The starting design was an antibody Fv against the antibiotic biosynthesis monooxygenase of Zavarzinia aquatilis. All structures and binding outcomes here were computer predictions, never laboratory measurements.

Target: MLGLIATMRIQDGKTAEFERVFLDLAAKVRANEPGNLTYQLTRSRAEPNTYKVLEIYSDEAAFKAHGASDHFKAAGPALGSVLAGRPDLEILDGIVGA

Starting design: VH: QVQLVQSGAEVKKPGASVKVSCKASGYGSLKDYIHWVRQAPGQGLEWMGEINLLVDGTNYNEKFKSRVTMTRDTSTSTVYMELSSLRSEDTAVYYCARETGYWSFGLWGQGTTVTVSS VL: DIQMTQSPSSLSASVGDRVTITCRASQGISFHVAWYQQKPGKAPKLLIYSADKLETGVPSRFSGSGSGTDFTFTISSLQPEDIATYYCQQWLFFTVTFGQGTKLEIK

The predicted pose of the binder on its target:
């Protein structure tokens, strides 16, 4: 079981557009990726224009399938237009029984 | 301070492979991607691909995808780029580079000259 | 792939001149442009990122502008040490593409 935290920093004034684009993507992830167990957008309370995506995958193959999916690739240009910087990824090992 | 130090110059024959190393000295974090960019004599810059330092995740330029392999050794903070089935057109300086987080490359290795000649 | 058409391919100017180099992307890339300086035998050096942001330690005579498909790099007052080849670079999404370069010489 693989966990990820993706930190996404958004351009000033573009957070509403980012949320719209991301929530459309998230719906497609939930509908089409059985190996994705969690795909939750959260907003930082401390840092303006900053979001964290909380992700859980059944294994690394499921994560690779997410990155290779048509719906993820199709969202890329719109996400690129609202991001202030490239997302930071933190990779985590799932702990059994949690 | 982080520096990227690459392996020395190589002379190869057509059909051989070359493996270039890139070591991060003064290295503090394994979160970033390392990219490879080459430059043939008198030519421009050509992006070859990237490797994620935290997972063995790669993204290759389609031009090189069938012949390039990027790997890492976390114990030595070293990244490798291997190019197989070398041709004379692969004669170039090969750079490793670290991204800034803003879709750009702020830190570059010194370059490795690879010469492919019969 | 997104193509970057850089012009001119070479340029000769005098010290103190204003120098302008342009890049055109084959499709919209928002602000995802960087500009590099490369001197002979050296690795490229980042000057401008995100179309108009000056990298730390880069002299203020260097600037960038543009969005969408048309991008401009400017040296406000050319100095002797600015002899180099200059490259634009796009990175909207999955791949990185460089312009073919502009060789800048001083008269």
């Amino acid at each position: 079981m693989l966990g990820l935290i993706a930190t996404m920093r958004i351009q000033d004034g573009k957070t509403a557009e980012f949320e719209r684009v991301f929530l459309d993507l998230a719906a497609k992830v939930r509908a089409n990726e059985p190996g994705n167990l969690t795909y939750q957008l959260t907003r930082s309370r401390a840092e303006p224009n900053t979001y964290k995506v909380l992700e859980i995958y059944s294994d690394e193959a499921a994560f690779k399938a997410h990155g290779a999916s048509d719906h993820f690739k199709a969202a890329g240009p719109a996400l690129g237009s609202v991001l202030a910087g490239r997302p930071d990824l933190e990779i985590l090992d799932g702990i059994v029984g949690a | 301070q982080v520096q990227l130090v690459q392996s020395g110059a190589e002379v190869k024959k057509p059909g051989a492979s070359v493996k270039v190393s890139c070591k991060a000295s003064g290295y503090g974090s394994l979160k970033d991607y390392i990219h490879w960019v080459r430059q043939a004599p008198g030519q421009g810059l050509e992006w070859m691909g990237e490797i994620n330092l935290l997972v063995d995740g790669t993204n290759y330029n389609e031009k090189f995808k069938s012949r390039v392999t990027m790997t890492r050794d976390t114990s030595t903070s070293t990244v490798y780029m291997e190019l197989s089935s070398l041709r004379s057109e692969d004669t170039a300086v090969y750079y490793c580079a670290r991204e800034t987080g803003y879709w750009s490359f702020g830190l570059w290795g010194q370059g490795t000259t690879v010469t492919v000649s019969s | 792939d997104i193509q970057m058409t850089q012009s001119p391919s070479s340029l000769s100017a005098s010290v103190g001149d204003r120098v302008t180099i342009t890049c055109r992307a084959s499709q919209g890339i928002s602000f995802h442009v960087a500009w590099y300086q490369q001197k002979p035998g050296k690795a490229p050096k980042l000057l401008i990122y995100s179309a108009d942001k000056l990298e730390t330690g880069v002299p203020s005579r260097f600037s960038g502008s543009g969005s969408g498909t048309d991008f401009t790099f400017t040296i406000s007052s050319l100095q002797p040490e600015d002899i180099a080849t200059y490259y634009c670079q796009q990175w909207l999404f999955f791949t990185v593409t460089f312009g073919q370069g502009t060789k800048l010489e001083i008269k």

With each chain numbered sequentially, the interface centered on the target's loop residue R86. Heavy-chain E50 and E99 formed salt bridges with it, heavy-chain G101 hydrogen-bonded to its backbone, and heavy-chain Y33 and W103 and light-chain W91 lay against it. Light-chain F93 and F94 rested on a neighboring target helix. Each mutant was compared with the template, the best design up to then.

The first mutant replaced light-chain F to Q at position 31, which basically left predicted binding unmoved. Both side chains touched target Q11, suggesting that no ring was needed there, although light-chain W91 lost contact with target R86. The template stayed.

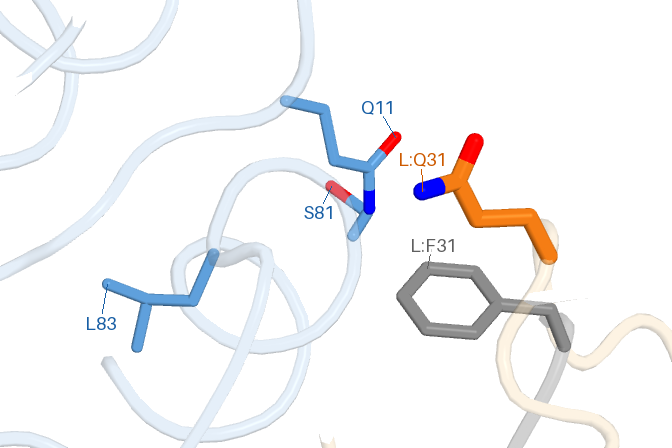
Light-chain F to Q at position 31 near target Q11, with the old side chain gray, the new one orange and target residues blue. Throughout, dashed lines are the polar contacts of just the one model drawn; only those that persist from model to model count as bonds in the text.

With light-chain F to D at position 94, the binder was expected to bind more tightly. The ring had leaned on target K73, whereas aspartate formed a salt bridge with it, plausibly a better use of a positively charged neighbor. This became the template.

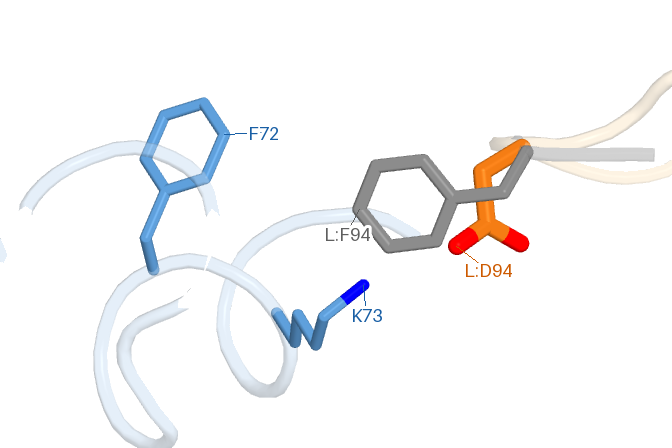
Light-chain F to D at position 94, beside target F72 and K73.

When heavy-chain W to F at position 103 followed, predicted binding went up. The smaller ring gave up target A84 but kept L83, G85 and R86. Light-chain S30 gained a hydrogen bond to target Q11, and light-chain H32 one to the L83 backbone, while some packing elsewhere was lost. Less bulk may have let the loops settle together. The replacement was kept.

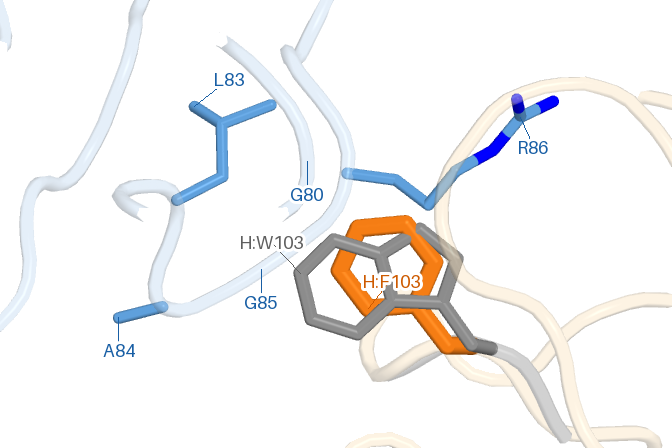
Heavy-chain W to F at position 103, along target L83 to R86.

Heavy-chain E to M at position 99 pushed predicted binding sharply downward. Neutral methionine could not reproduce the salt bridge to target R86, a likely cause, but the mutant could not be placed reliably enough to read its contacts. It was discarded.

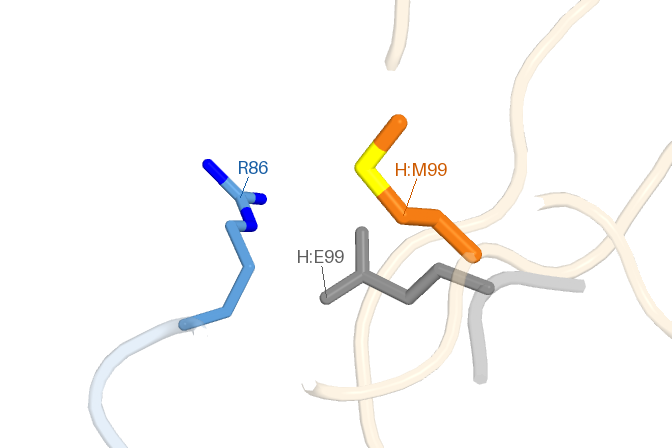
Heavy-chain E to M at position 99 near target R86, overlaid on the earlier pose.

With three heavy-chain replacements, Y to F at position 33, L to W at position 54 and F to Y at position 103, the binder was expected to bind far less tightly. Position 33 still only grazed target R86, and position 54 still met I91. Y103 hydrogen-bonded to the target's G85 backbone but lost L83. No single replacement could be blamed, and none was kept.

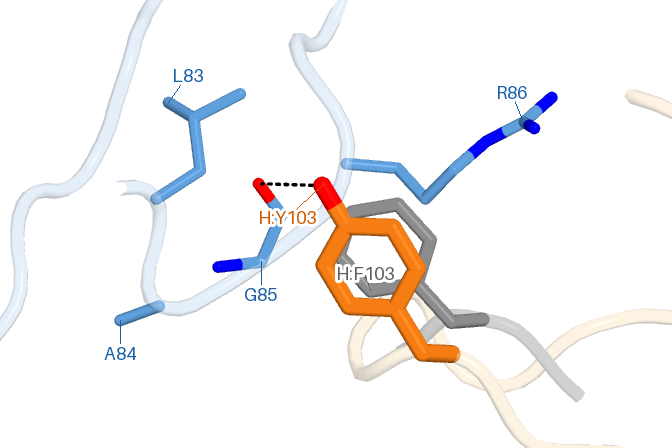
Heavy-chain F to Y at position 103, along target L83 to R86.

The next mutant combined heavy-chain G to P at position 101 with light-chain W to Q at position 91 and F to G at position 93, and predicted binding fell steeply. Proline preserved the backbone bond to target R86, but Q91 only brushed that arginine, and G93 abandoned target F72 and G76. Losing two aromatic surfaces was a plausible, unisolated cause. The template stood.

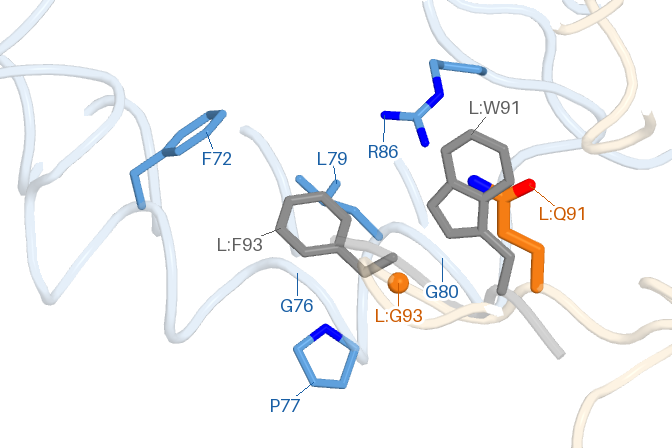
Light-chain W to Q at position 91 and F to G at position 93, with target F72, G76 and R86.

Restoring the original residue, light-chain D to F at position 94, drove predicted binding far downward. By now the aspartate had no persistent target contact, and neither did the returning ring, so contacts did not explain the loss. D94 stayed, having been favored in both directions.

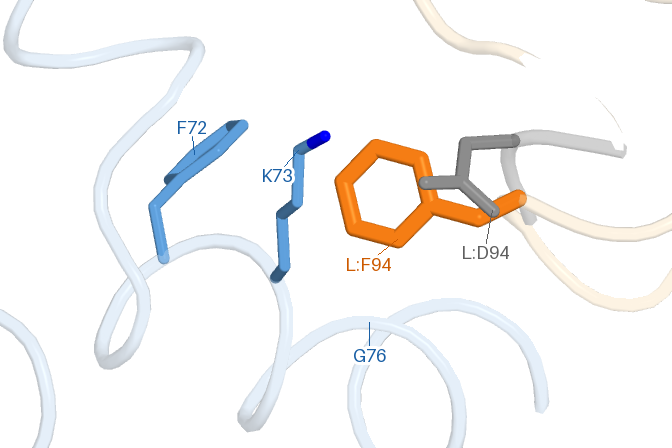
Light-chain D to F at position 94, near target F72, K73 and G76.

With light-chain W to R at position 91, the binder was expected to bind much more weakly. Tryptophan had lain against target R86, and a second positive charge there might have repelled it. With no trustworthy pose to confirm this, the reason remained a guess. W91 was retained.

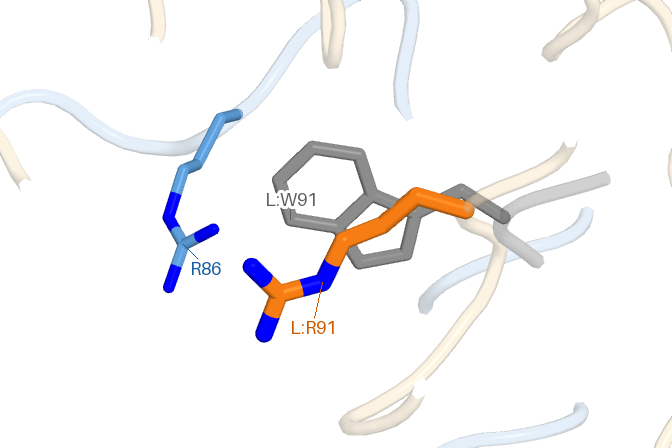
Light-chain W to R at position 91, beside target R86.

When heavy-chain G to L at position 57 and G to P at position 101 were combined with light-chain F to I at position 31, predicted binding rose. Leucine reached target F63, a hydrophobic partner that glycine had not engaged. P101 kept the backbone bond to target R86, and I31 still touched Q11. Heavy-chain Y33 also settled against R86, and light-chain S30 bonded to the target's S81 backbone. All three replacements entered the template, their individual contributions unresolved by this mutant.

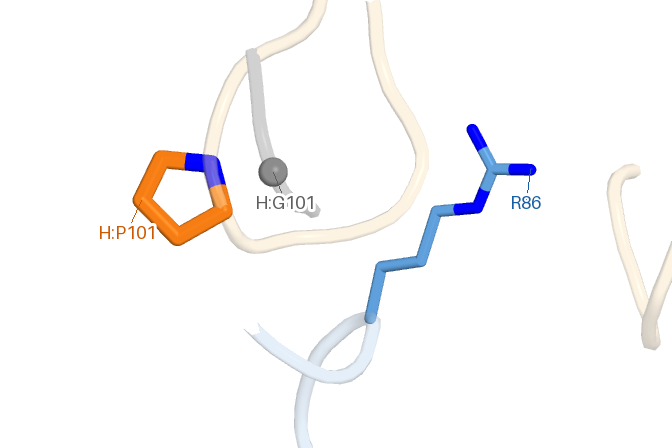
Heavy-chain G to P at position 101, beside target R86.

Repeated on this template, heavy-chain E to M at position 99 pushed predicted binding downward. Methionine touched target R86 but supplied no salt bridge, while heavy-chain F103 lost target L83 and light-chain W91 lost R86. Contact alone apparently could not substitute for charge, and E99 stayed.

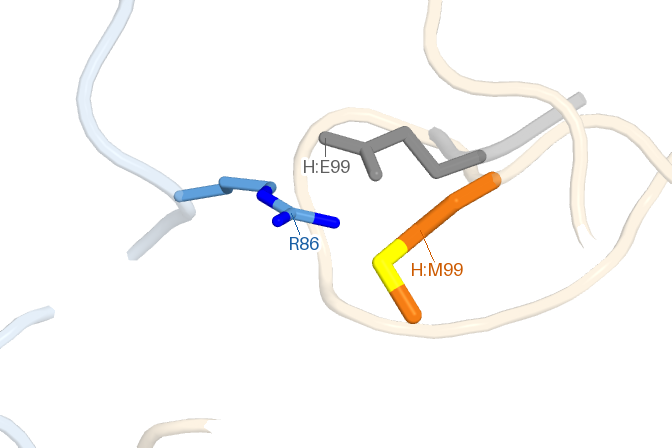
Heavy-chain E to M at position 99, next to target R86.

With heavy-chain L to E at position 57, the binder was expected to bind far less tightly. The charged side chain left target F63 and found no stable partner. Heavy-chain V55 and D56 lost target E60 and K64, while heavy-chain P101 and Y102 picked up R9, suggesting that the binder had shifted. The mutant was dropped.

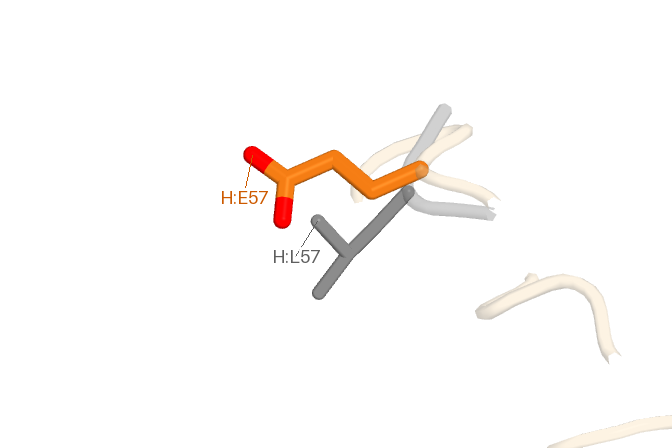
Heavy-chain L to E at position 57, with the old binder overlaid on the new pose and no target residue close enough to draw.

After light-chain F to M at position 93, predicted binding went down. Methionine kept target G76 and reached L79, G80 and L83, but lost F72. The ring's fit against F72 seemed worth more than this wider reach, and F93 remained.

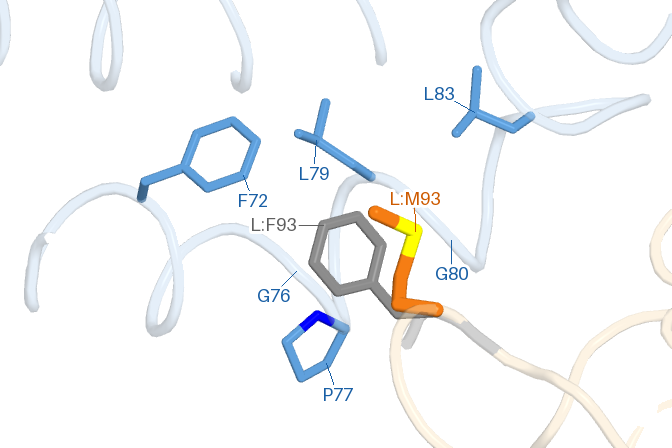
Light-chain F to M at position 93, among target F72, G76, L79 and L83.

Basically, light-chain W to F at position 91 moved predicted binding nowhere. The smaller ring only skimmed target R86. Meanwhile heavy-chain D56 gained a salt bridge with target K64, and heavy-chain V55 lost E60. Either aromatic residue appeared acceptable, and the template was unchanged.

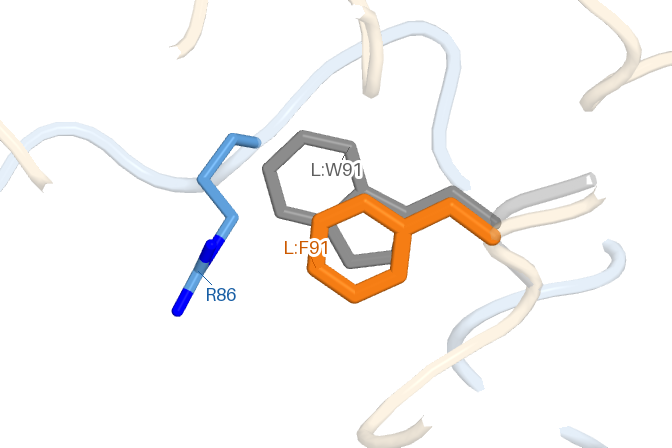
Light-chain W to F at position 91, beside target R86.

With heavy-chain F to R at position 103, the binder was expected to bind less tightly. Arginine held only target G85, losing L83 and R86. A positive side chain probably suited neither the leucine nor the like-charged arginine, so F103 stayed.

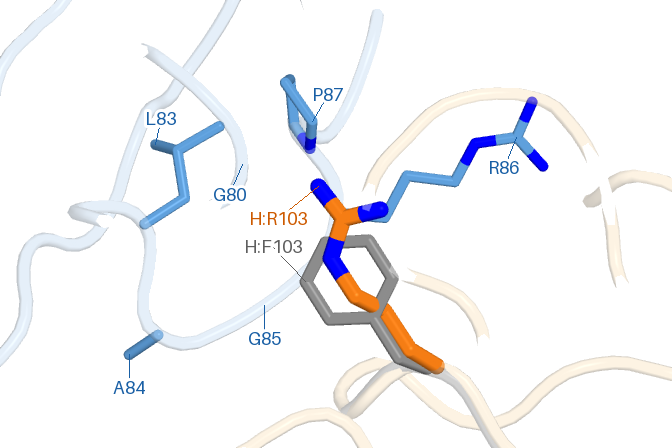
Heavy-chain F to R at position 103, along target L83 to P87.

When heavy-chain L to G at position 57 restored the starting residue, predicted binding plunged. Contact with target F63 vanished, and, as with glutamate, the heavy chain lost E60 and K64 and picked up R9. This reversal isolated the leucine's contribution and suggested that it anchored the pose. L57 was retained.

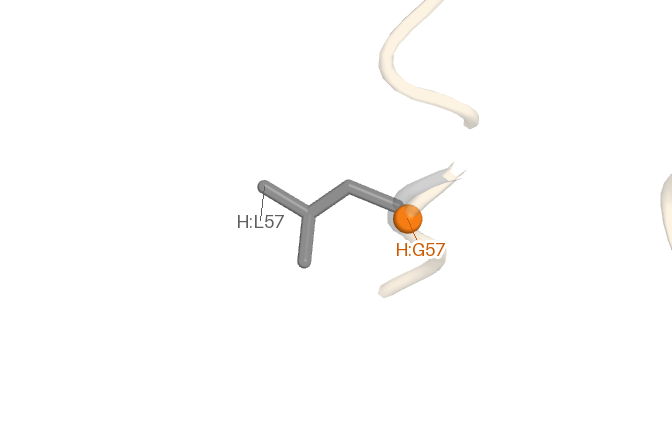
Heavy-chain L to G at position 57, with the old binder overlaid on the new pose and no target residue within drawing range.

The best design overall carried heavy-chain L57, P101 and F103 with light-chain I31 and D94. It had a confidently modelled interface and was predicted to bind far better than the start.

Final design: VH: QVQLVQSGAEVKKPGASVKVSCKASGYGSLKDYIHWVRQAPGQGLEWMGEINLLVDLTNYNEKFKSRVTMTRDTSTSTVYMELSSLRSEDTAVYYCARETPYFSFGLWGQGTTVTVSS VL: DIQMTQSPSSLSASVGDRVTITCRASQGISIHVAWYQQKPGKAPKLLIYSADKLETGVPSRFSGSGSGTDFTFTISSLQPEDIATYYCQQWLFDTVTFGQGTKLEIK

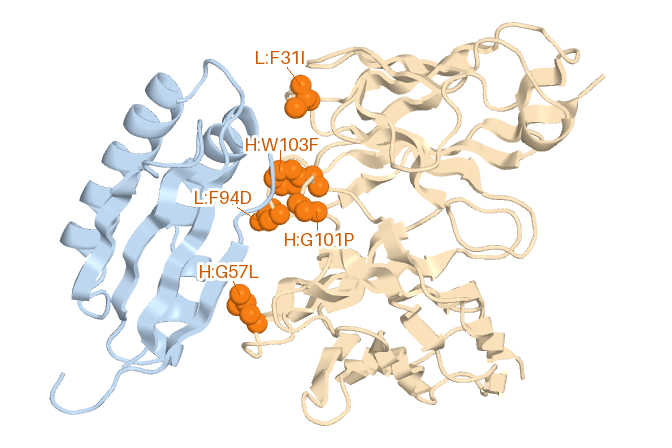
The final complex, with the target pale blue, the binder pale orange and side chains differing from the start as orange spheres.

The predictions favored surrounding target R86 with acidic and aromatic side chains: heavy-chain E99 for charge, alongside the untested E50, and W or F at light-chain 91. They also favored hydrophobic contacts on either side, with heavy-chain L57 on target F63, heavy-chain F103 on L83 to R86, and light-chain F93 on F72. Aspartate was preferred to phenylalanine at light-chain 94 despite having no lasting contact, while light-chain 31 seemed tolerant and heavy-chain P101 was never tested alone. They disfavored positive charge beside R86, neutralizing heavy-chain 99, extra bulk at heavy-chain 103, methionine at light-chain 93, and glycine or an acid facing F63.